Engineer: What surface does the binder cover on our target, the DUF2442 domain-containing protein from the Pseudomonas fluorescens group?

The target sequence is: MDEYVSESTLIPEMPDLFERLELNVDYEITFKDKEALVGQLSLDVNEGRWEASIYSVKLGRRRTFQPDEVLSVTRLGVGLIWSSGEFL

The starting minibinder, 89 residues long, is: MKKEYKWRIEVKMTEKIRQVLEDDPELAESLKRFAKERGIIKYEEDMPPEGTPGLGPYWVFEVNNKEDAKMLGVYITIIKMIVKEREKQ

The two are predicted to dock like this:
């Protein structure tokens, strides 16, 4: 296994949740610690892993997260689209 | 040509990342060429949106397909691995 440029580290697999999230769309994300944020999403890659950030302009808050922190995702104007690790 | 972009990828441009790209102009140029060839919108956001703590500047990439997002993820991974390697010193 290549320690610097391993194929698994070099091509980080995007989680299913992040693949379906779209820019310029407002989401409500409720986290397992009960925080709920409404805003738009962006992605980054750190330590070979995709991560997402939600930006709540209303609260002036940015939270970076992994899918295992998420309780539910609601797309505003559509409804609940993901819950308990599964798409609906 | 207008494209409907699906993913927004933001990379905080820390001083360490800037230094890596300055020291490796071939890597920096490769990323720039990749983005241009794929029609990826690339820009630098110096100020965060109103109400977000001043965390910028960011490189922002707007990408319209999964293959290009994966490859952009590869570039970001390489740059950050180099940063991490330098931090061992």
């Amino acid at each position: 296994m290549d320690e610097y440029v391993s194929e698994s580290t070099l091509i980080p697999e995007m989680p299913d949740l992040f693949e379906r999230l779209e820019l310029n769309v407002d989401y409500e994300i409720t986290f397992k610690d009960k925080e709920a944020l409404v805003g738009q999403l962006s992605l980054d890659v750190n330590e070979g892993r995709w991560e997402a950030s939600i930006y709540s302009v209303k609260l002036g808050r940015r939270r970076t997260f992994q899918p295992d922190e998420v309780l539910s995702v609601t797309r505003l104007g559509v409804g609940l689209i993901w819950s308990s690790g599964e798409f609906l | 040509m207008k494209k409907e972009y699906k993913w927004r990828i933001e990379v905080k441009m820390t001083e360490k990342i800037r230094q890596v790209l300055e020291d490796d102009p071939e890597l920096a140029e490769s990323l720039k060429r990749f983005a241009k060839e794929r029609g990826i919108i690339k820009y630098e956001e110096d100020m965060p949106p109103e109400g977000t703590p001043g965390l910028g500047p960011y490189w922002v990439f707007e990408v319209n397909n999964k293959e290009d997002a994966k490859m952009l993820g590869v570039y970001i991974t390489i740059i950050k691995m180099i940063v991490k390697e330098r931090e061992k010193q």

Analyst: It covers a strand edge around target S42 and L43, along with neighbouring loops and helical surface. The binder's first strand pairs with that edge, while its third helix reaches target I11, E19 and D44. All structures and binding changes here come from computational prediction, not laboratory measurement.

Engineer: Would swapping the starting design, our incumbent, for the mutant with K6->R, I9->R and I82->A improve binding?

Analyst: No, a large setback is predicted, and no reliable binding pose emerges. Binder I9 originally nestles against target L43 and W50. Burying a charge there is a plausible cause, though the replacements aren't separated.

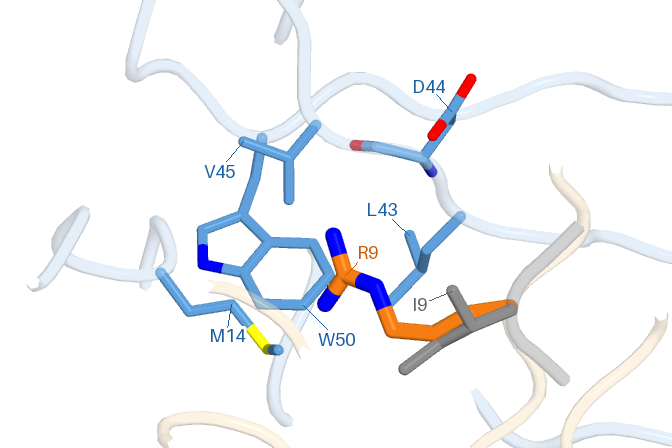
I9->R, overlaid on the earlier pose, with the old side chain gray, the new one orange, and target residues including L43 and W50 blue. Dashes in these pictures mark polar contacts in a single prediction; the text follows the consensus of the predictions, so the two can differ.

Engineer: Choose one label for K6->E, Y58->W and I82->T: beneficial, detrimental or neutral.

Analyst: Detrimental, by prediction. Binder position 6 keeps its backbone hydrogen bond to target L23, and position 82 has no stable contact either way. Binder Y58 rests against target R62, whereas tryptophan loses that contact, which may explain the decline.

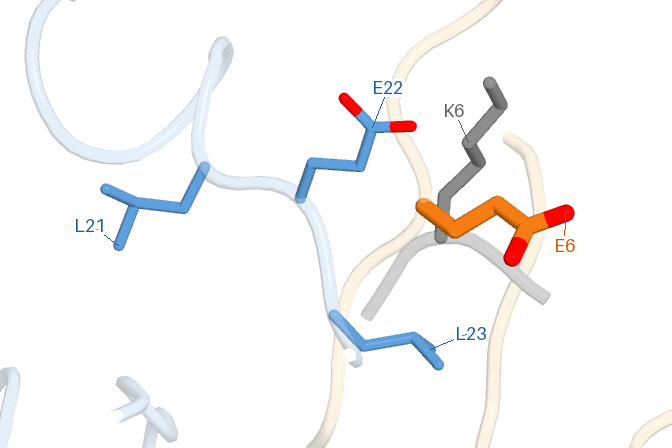
K6->E beside target L21, E22 and L23.

Engineer: Is the E50->K mutant likely to gain or lose affinity?

Analyst: Likely neither; predicted affinity holds. Neither side chain engages the target steadily from this binder loop. Binder P49 picks up target Y55, without evident benefit.

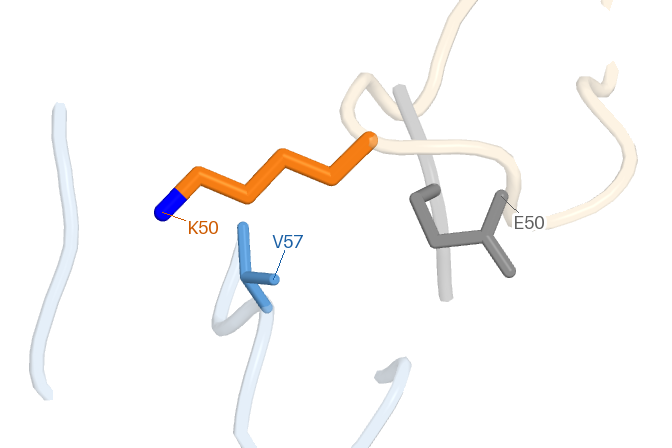
E50->K shown with target V57.

Engineer: Is V74->F expected to increase affinity?

Analyst: No change is expected. Valine in the binder's third helix touches target I11, and phenylalanine reaches L10 as well. Binder K70 also meets target I11, but the extra contact apparently adds little.

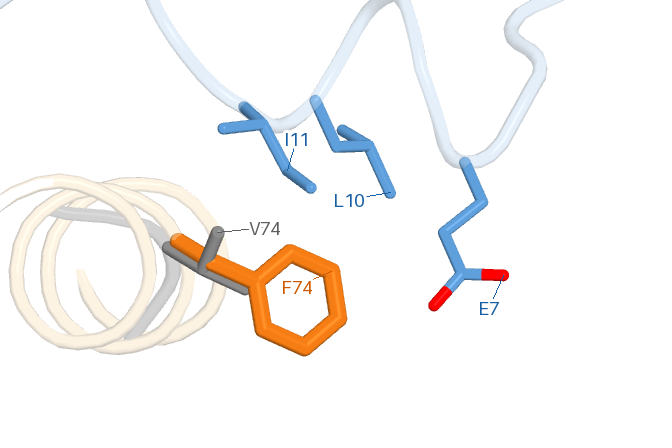
V74->F near target E7, L10 and I11.

Engineer: Does V11->N strengthen binding?

Analyst: No, modelled binding gets weaker. Both residues only graze target D44, so contacts don't explain it. Asparagine generally suits strands less well than valine and may unsettle the binder's first strand.

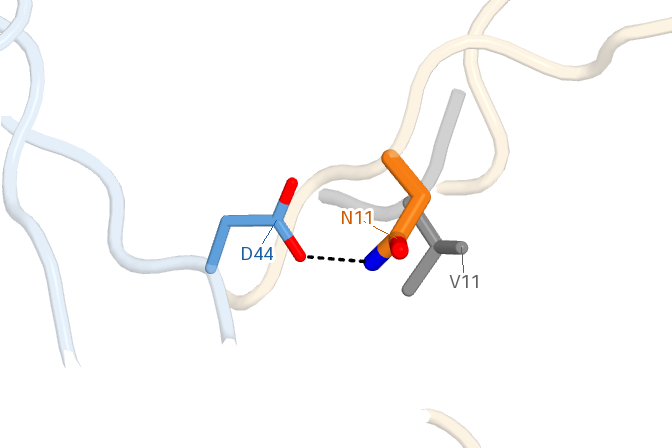
V11->N beside target D44.

Engineer: Would exchanging the incumbent for the mutant with W7->Y and E10->D improve things?

Analyst: Yes, an improvement is predicted, and both first-strand replacements carry forward. Binder position 7 leaves target L43 to lie against E19 and hydrogen-bond to its backbone, a good use of tyrosine's hydroxyl. Binder D10 keeps the strand pairing and adds a hydrogen bond to target S42, though the salt bridge to target R62 is absent in this model. Either replacement could be responsible.

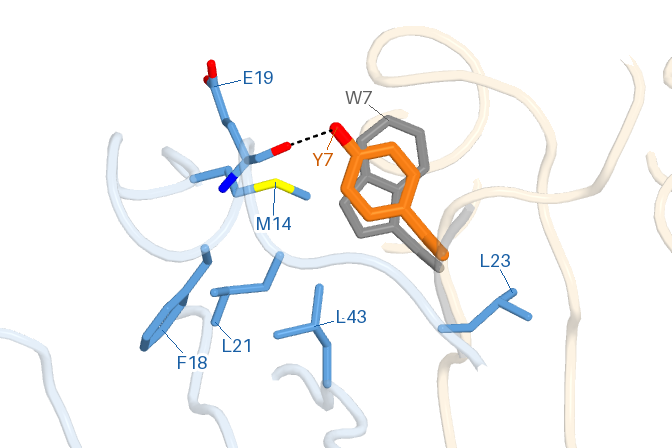
W7->Y among target residues including E19, L23 and L43.

Engineer: How would you label E26->D, M47->L and K66->L together?

Analyst: Beneficial, in the prediction, so this becomes the incumbent. Binder L66, in the third helix, gives up a salt bridge to target E19 but lies against both E19 and the nonpolar M14. Binder L47, in the second strand, now brushes target R62, while binder position 26 stays out of contact. Binder Y5 also meets target E19. No single replacement can take the credit.

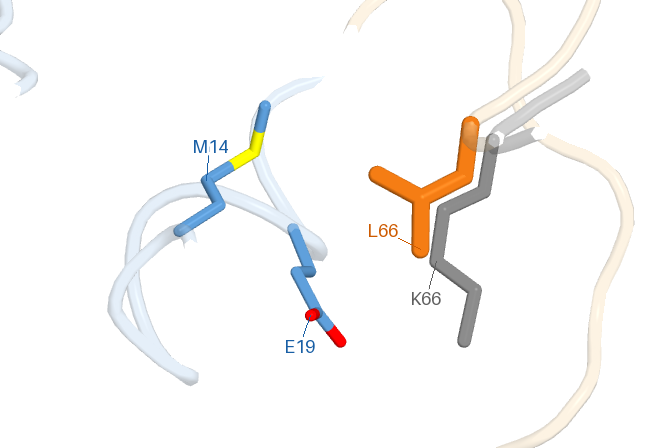
K66->L beside target M14 and E19.

Engineer: Assess whether E62->K with K80->R is likely to gain or lose affinity.

Analyst: It is predicted to lose affinity. Binder position 62 still touches target L23, and position 80 keeps its bonds to target D44, V45 and N46, so local contacts offer no explanation. Elsewhere some contacts form, but binder Y5 loses target E19, R20 and E22, which may matter.

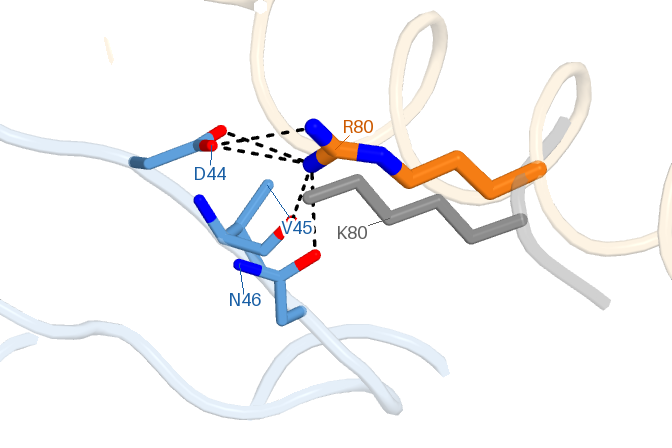
K80->R beside target D44, V45 and N46.

Engineer: Should we expect P49->Q to increase affinity?

Analyst: Yes, an increase is expected, and it joins the incumbent. Both residues merely skim target R62, so the effect looks indirect; removing proline may let the binder loop settle differently. Elsewhere, binder Y5 gains a hydrogen bond to target R20, and binder K3 forms a salt bridge with target E22, although it also nears the target's like-charged R75.

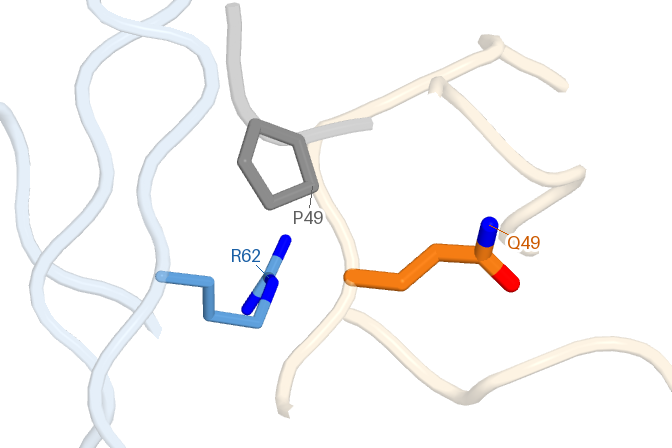
P49->Q near target R62, with the old binder overlaid on the new pose.

Engineer: Do E50->N and I76->Y strengthen binding?

Analyst: No, predicted binding gets much weaker. In this incumbent, binder E50 lies along target R62, R63 and T64, hydrogen-bonding to T64. The shorter, uncharged asparagine makes only glancing contacts. Binder position 76 is marginal before and after, so I suspect the lost loop anchor, though it isn't isolated here.

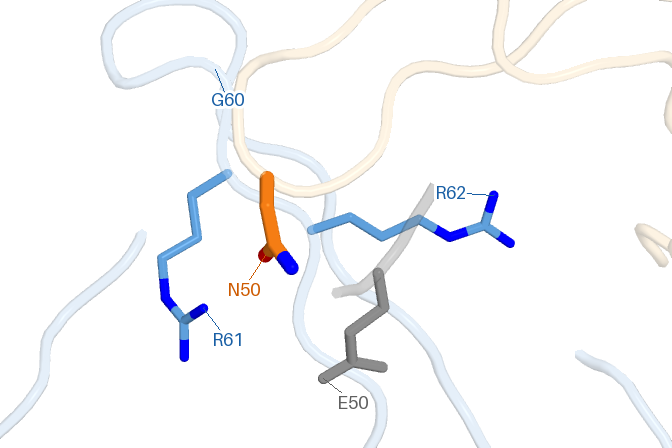
E50->N near target G60, R61 and R62, with the old binder overlaid on the new pose.

Engineer: Would the mutant with D10->R, L47->V and K80->R improve on the incumbent?

Analyst: No, the prediction is a major setback. Binder D10 by now has a salt bridge to target R62, and arginine puts positive beside positive instead. Binder V47 loses leucine's contact with target Y55, and binder R80 lacks the hydrogen bond to target N46. Repulsion is a likely contributor, but all three could hurt.

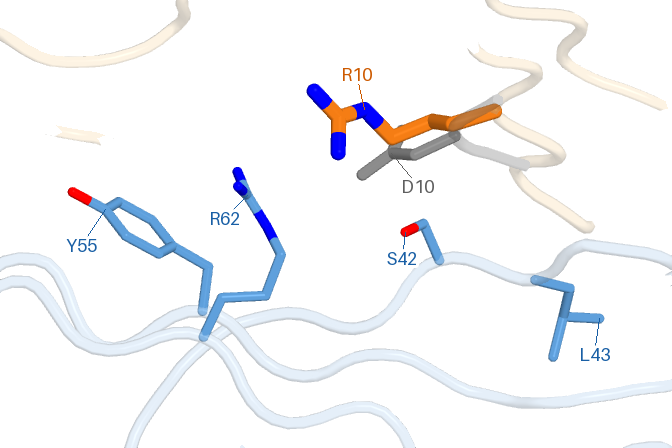
D10->R with target S42, L43, Y55 and R62.

Engineer: Is the reversion L66->K beneficial, detrimental or neutral?

Analyst: Neutral, as computed, so leucine stays. Lysine regains the salt bridge to target E19 and loses target M14, perhaps an even trade. That cautions against crediting leucine alone for the earlier gain.

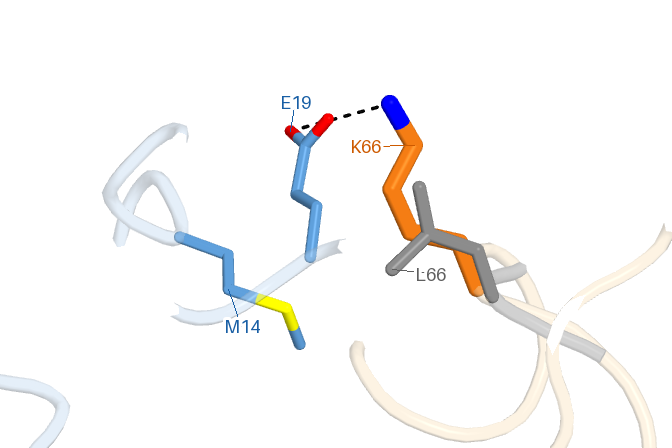
L66->K beside target M14 and E19.

Engineer: Is E50->W likely to gain or lose affinity?

Analyst: Likely to lose it, the prediction says. The tryptophan finds target Y55 but abandons the target's R62 to T64 stretch, and binder P48 loses target V57 and G60. This lone replacement supports a role for glutamate in holding the loop at this stage.

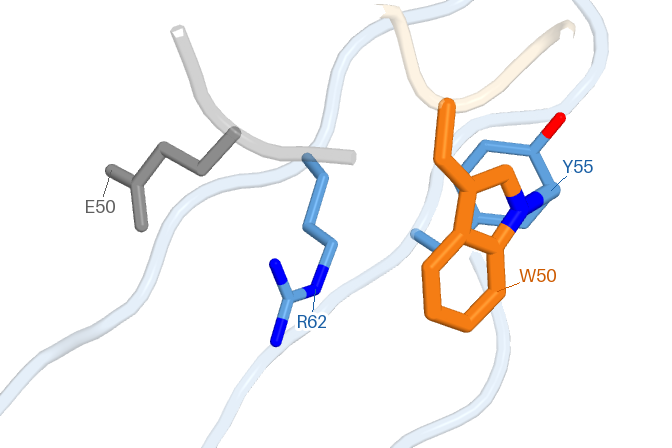
E50->W near target Y55 and R62, with the old binder overlaid on the new pose.

Engineer: Are R8->K, Y58->H and V74->A expected to increase affinity?

Analyst: No, a decrease is expected. Binder K8 preserves the strand pairing but lacks arginine's hydrogen bond to target Y55, perhaps through shorter reach. Binder H58 hardly meets target R62, which tyrosine both leans on and hydrogen-bonds to. Binder position 74 stays peripheral. Either lost bond could contribute.

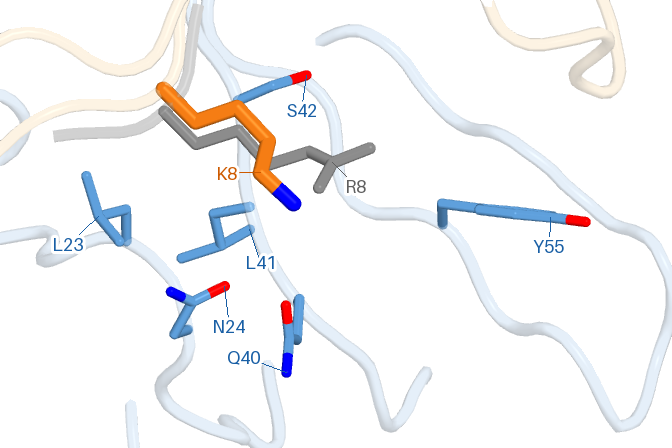
R8->K among target residues including L23, S42 and Y55.

Engineer: Do Y7->L and Y58->F strengthen binding?

Analyst: No, computed binding weakens. Binder L7 loses the hydrogen bond to the backbone of target E19, and binder F58 no longer holds target R62. Both replacements remove a hydroxyl, suggesting that hydrophobic bulk alone is insufficient at one or both sites.

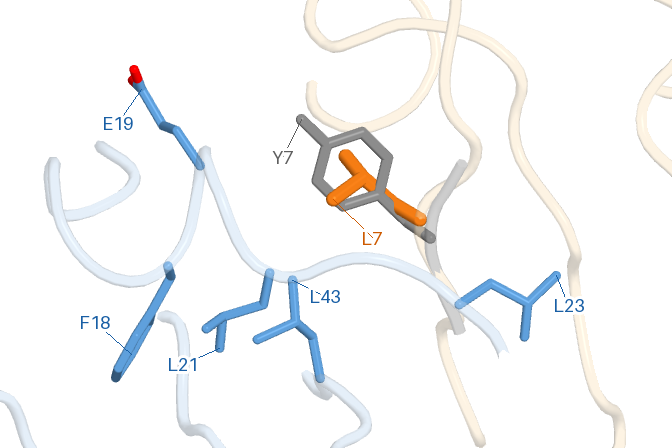
Y7->L near target residues including F18, E19 and L21.

Engineer: Would trading the incumbent for Y7->W, R8->I and D10->E be an improvement?

Analyst: No, a large setback is predicted. Binder W7 touches target M14, E19 and L43 but lacks tyrosine's hydrogen bond, and binder I8 cannot hydrogen-bond to target Y55. Binder E10 retains aspartate's interactions. The pose shifts and binder Y5 loses target R20, so the damage may extend beyond the replaced residues.

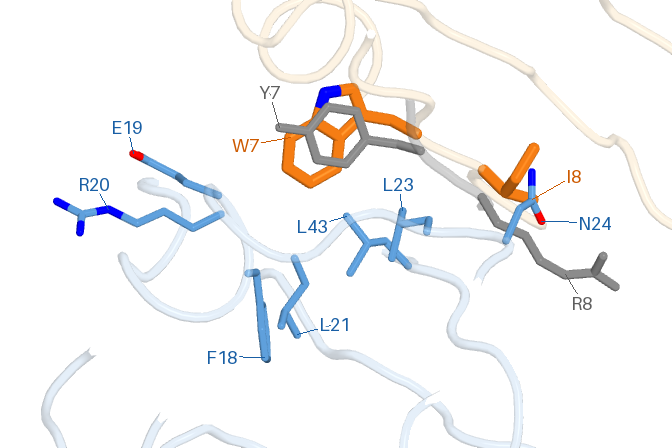
Y7->W and R8->I with target residues including E19, R20, L23 and L43.

Engineer: Which design comes out best overall?

Analyst: The one carrying W7->Y, E10->D, E26->D, M47->L, P49->Q and K66->L. Its predicted binding is far better than the start's, and its interface is modelled with confidence.

Its sequence is: MKKEYKYRIDVKMTEKIRQVLEDDPDLAESLKRFAKERGIIKYEEDLPQEGTPGLGPYWVFEVNNLEDAKMLGVYITIIKMIVKEREKQ

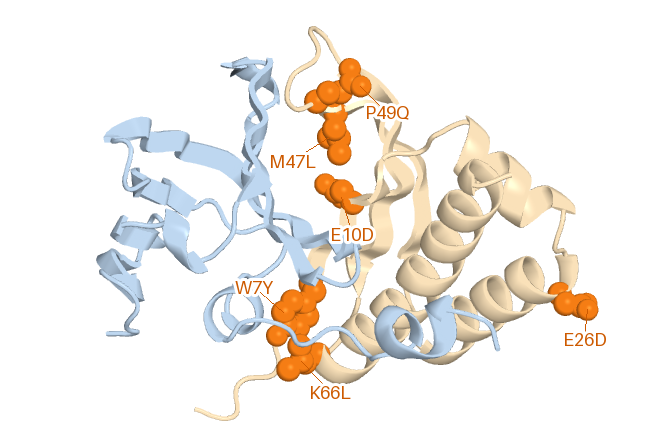
The whole final complex, with the target pale blue, the binder pale orange, and side chains that differ from the start as orange spheres.

Engineer: What does this target want from a binder?

Analyst: The predictions favor a strand whose backbone pairs with target L43 through binder positions 8 and 10, with hydrophobic I9 between them facing target L43 and W50. Around that core they favor hydrogen-bonding side chains: binder Y7 for the backbone of target E19, binder R8 for target Y55, binder D10 for target S42 and R62, and binder Y58 for that same arginine. Binder E50 seems dispensable initially but appears valuable once its loop lies along target R62 to T64. Binder K80 ties down target D44 to N46, and glutamine is preferred to proline at binder position 49.

Binder position 66 accepts leucine or lysine, and extra bulk at 74 brings no predicted gain. The predictions disfavor asparagine at binder position 11 and tryptophan at 50. They also argue against positive charge at 9 or 10 and against stripping the polar groups from 7, 8 and 58, though those lessons rest on combined replacements.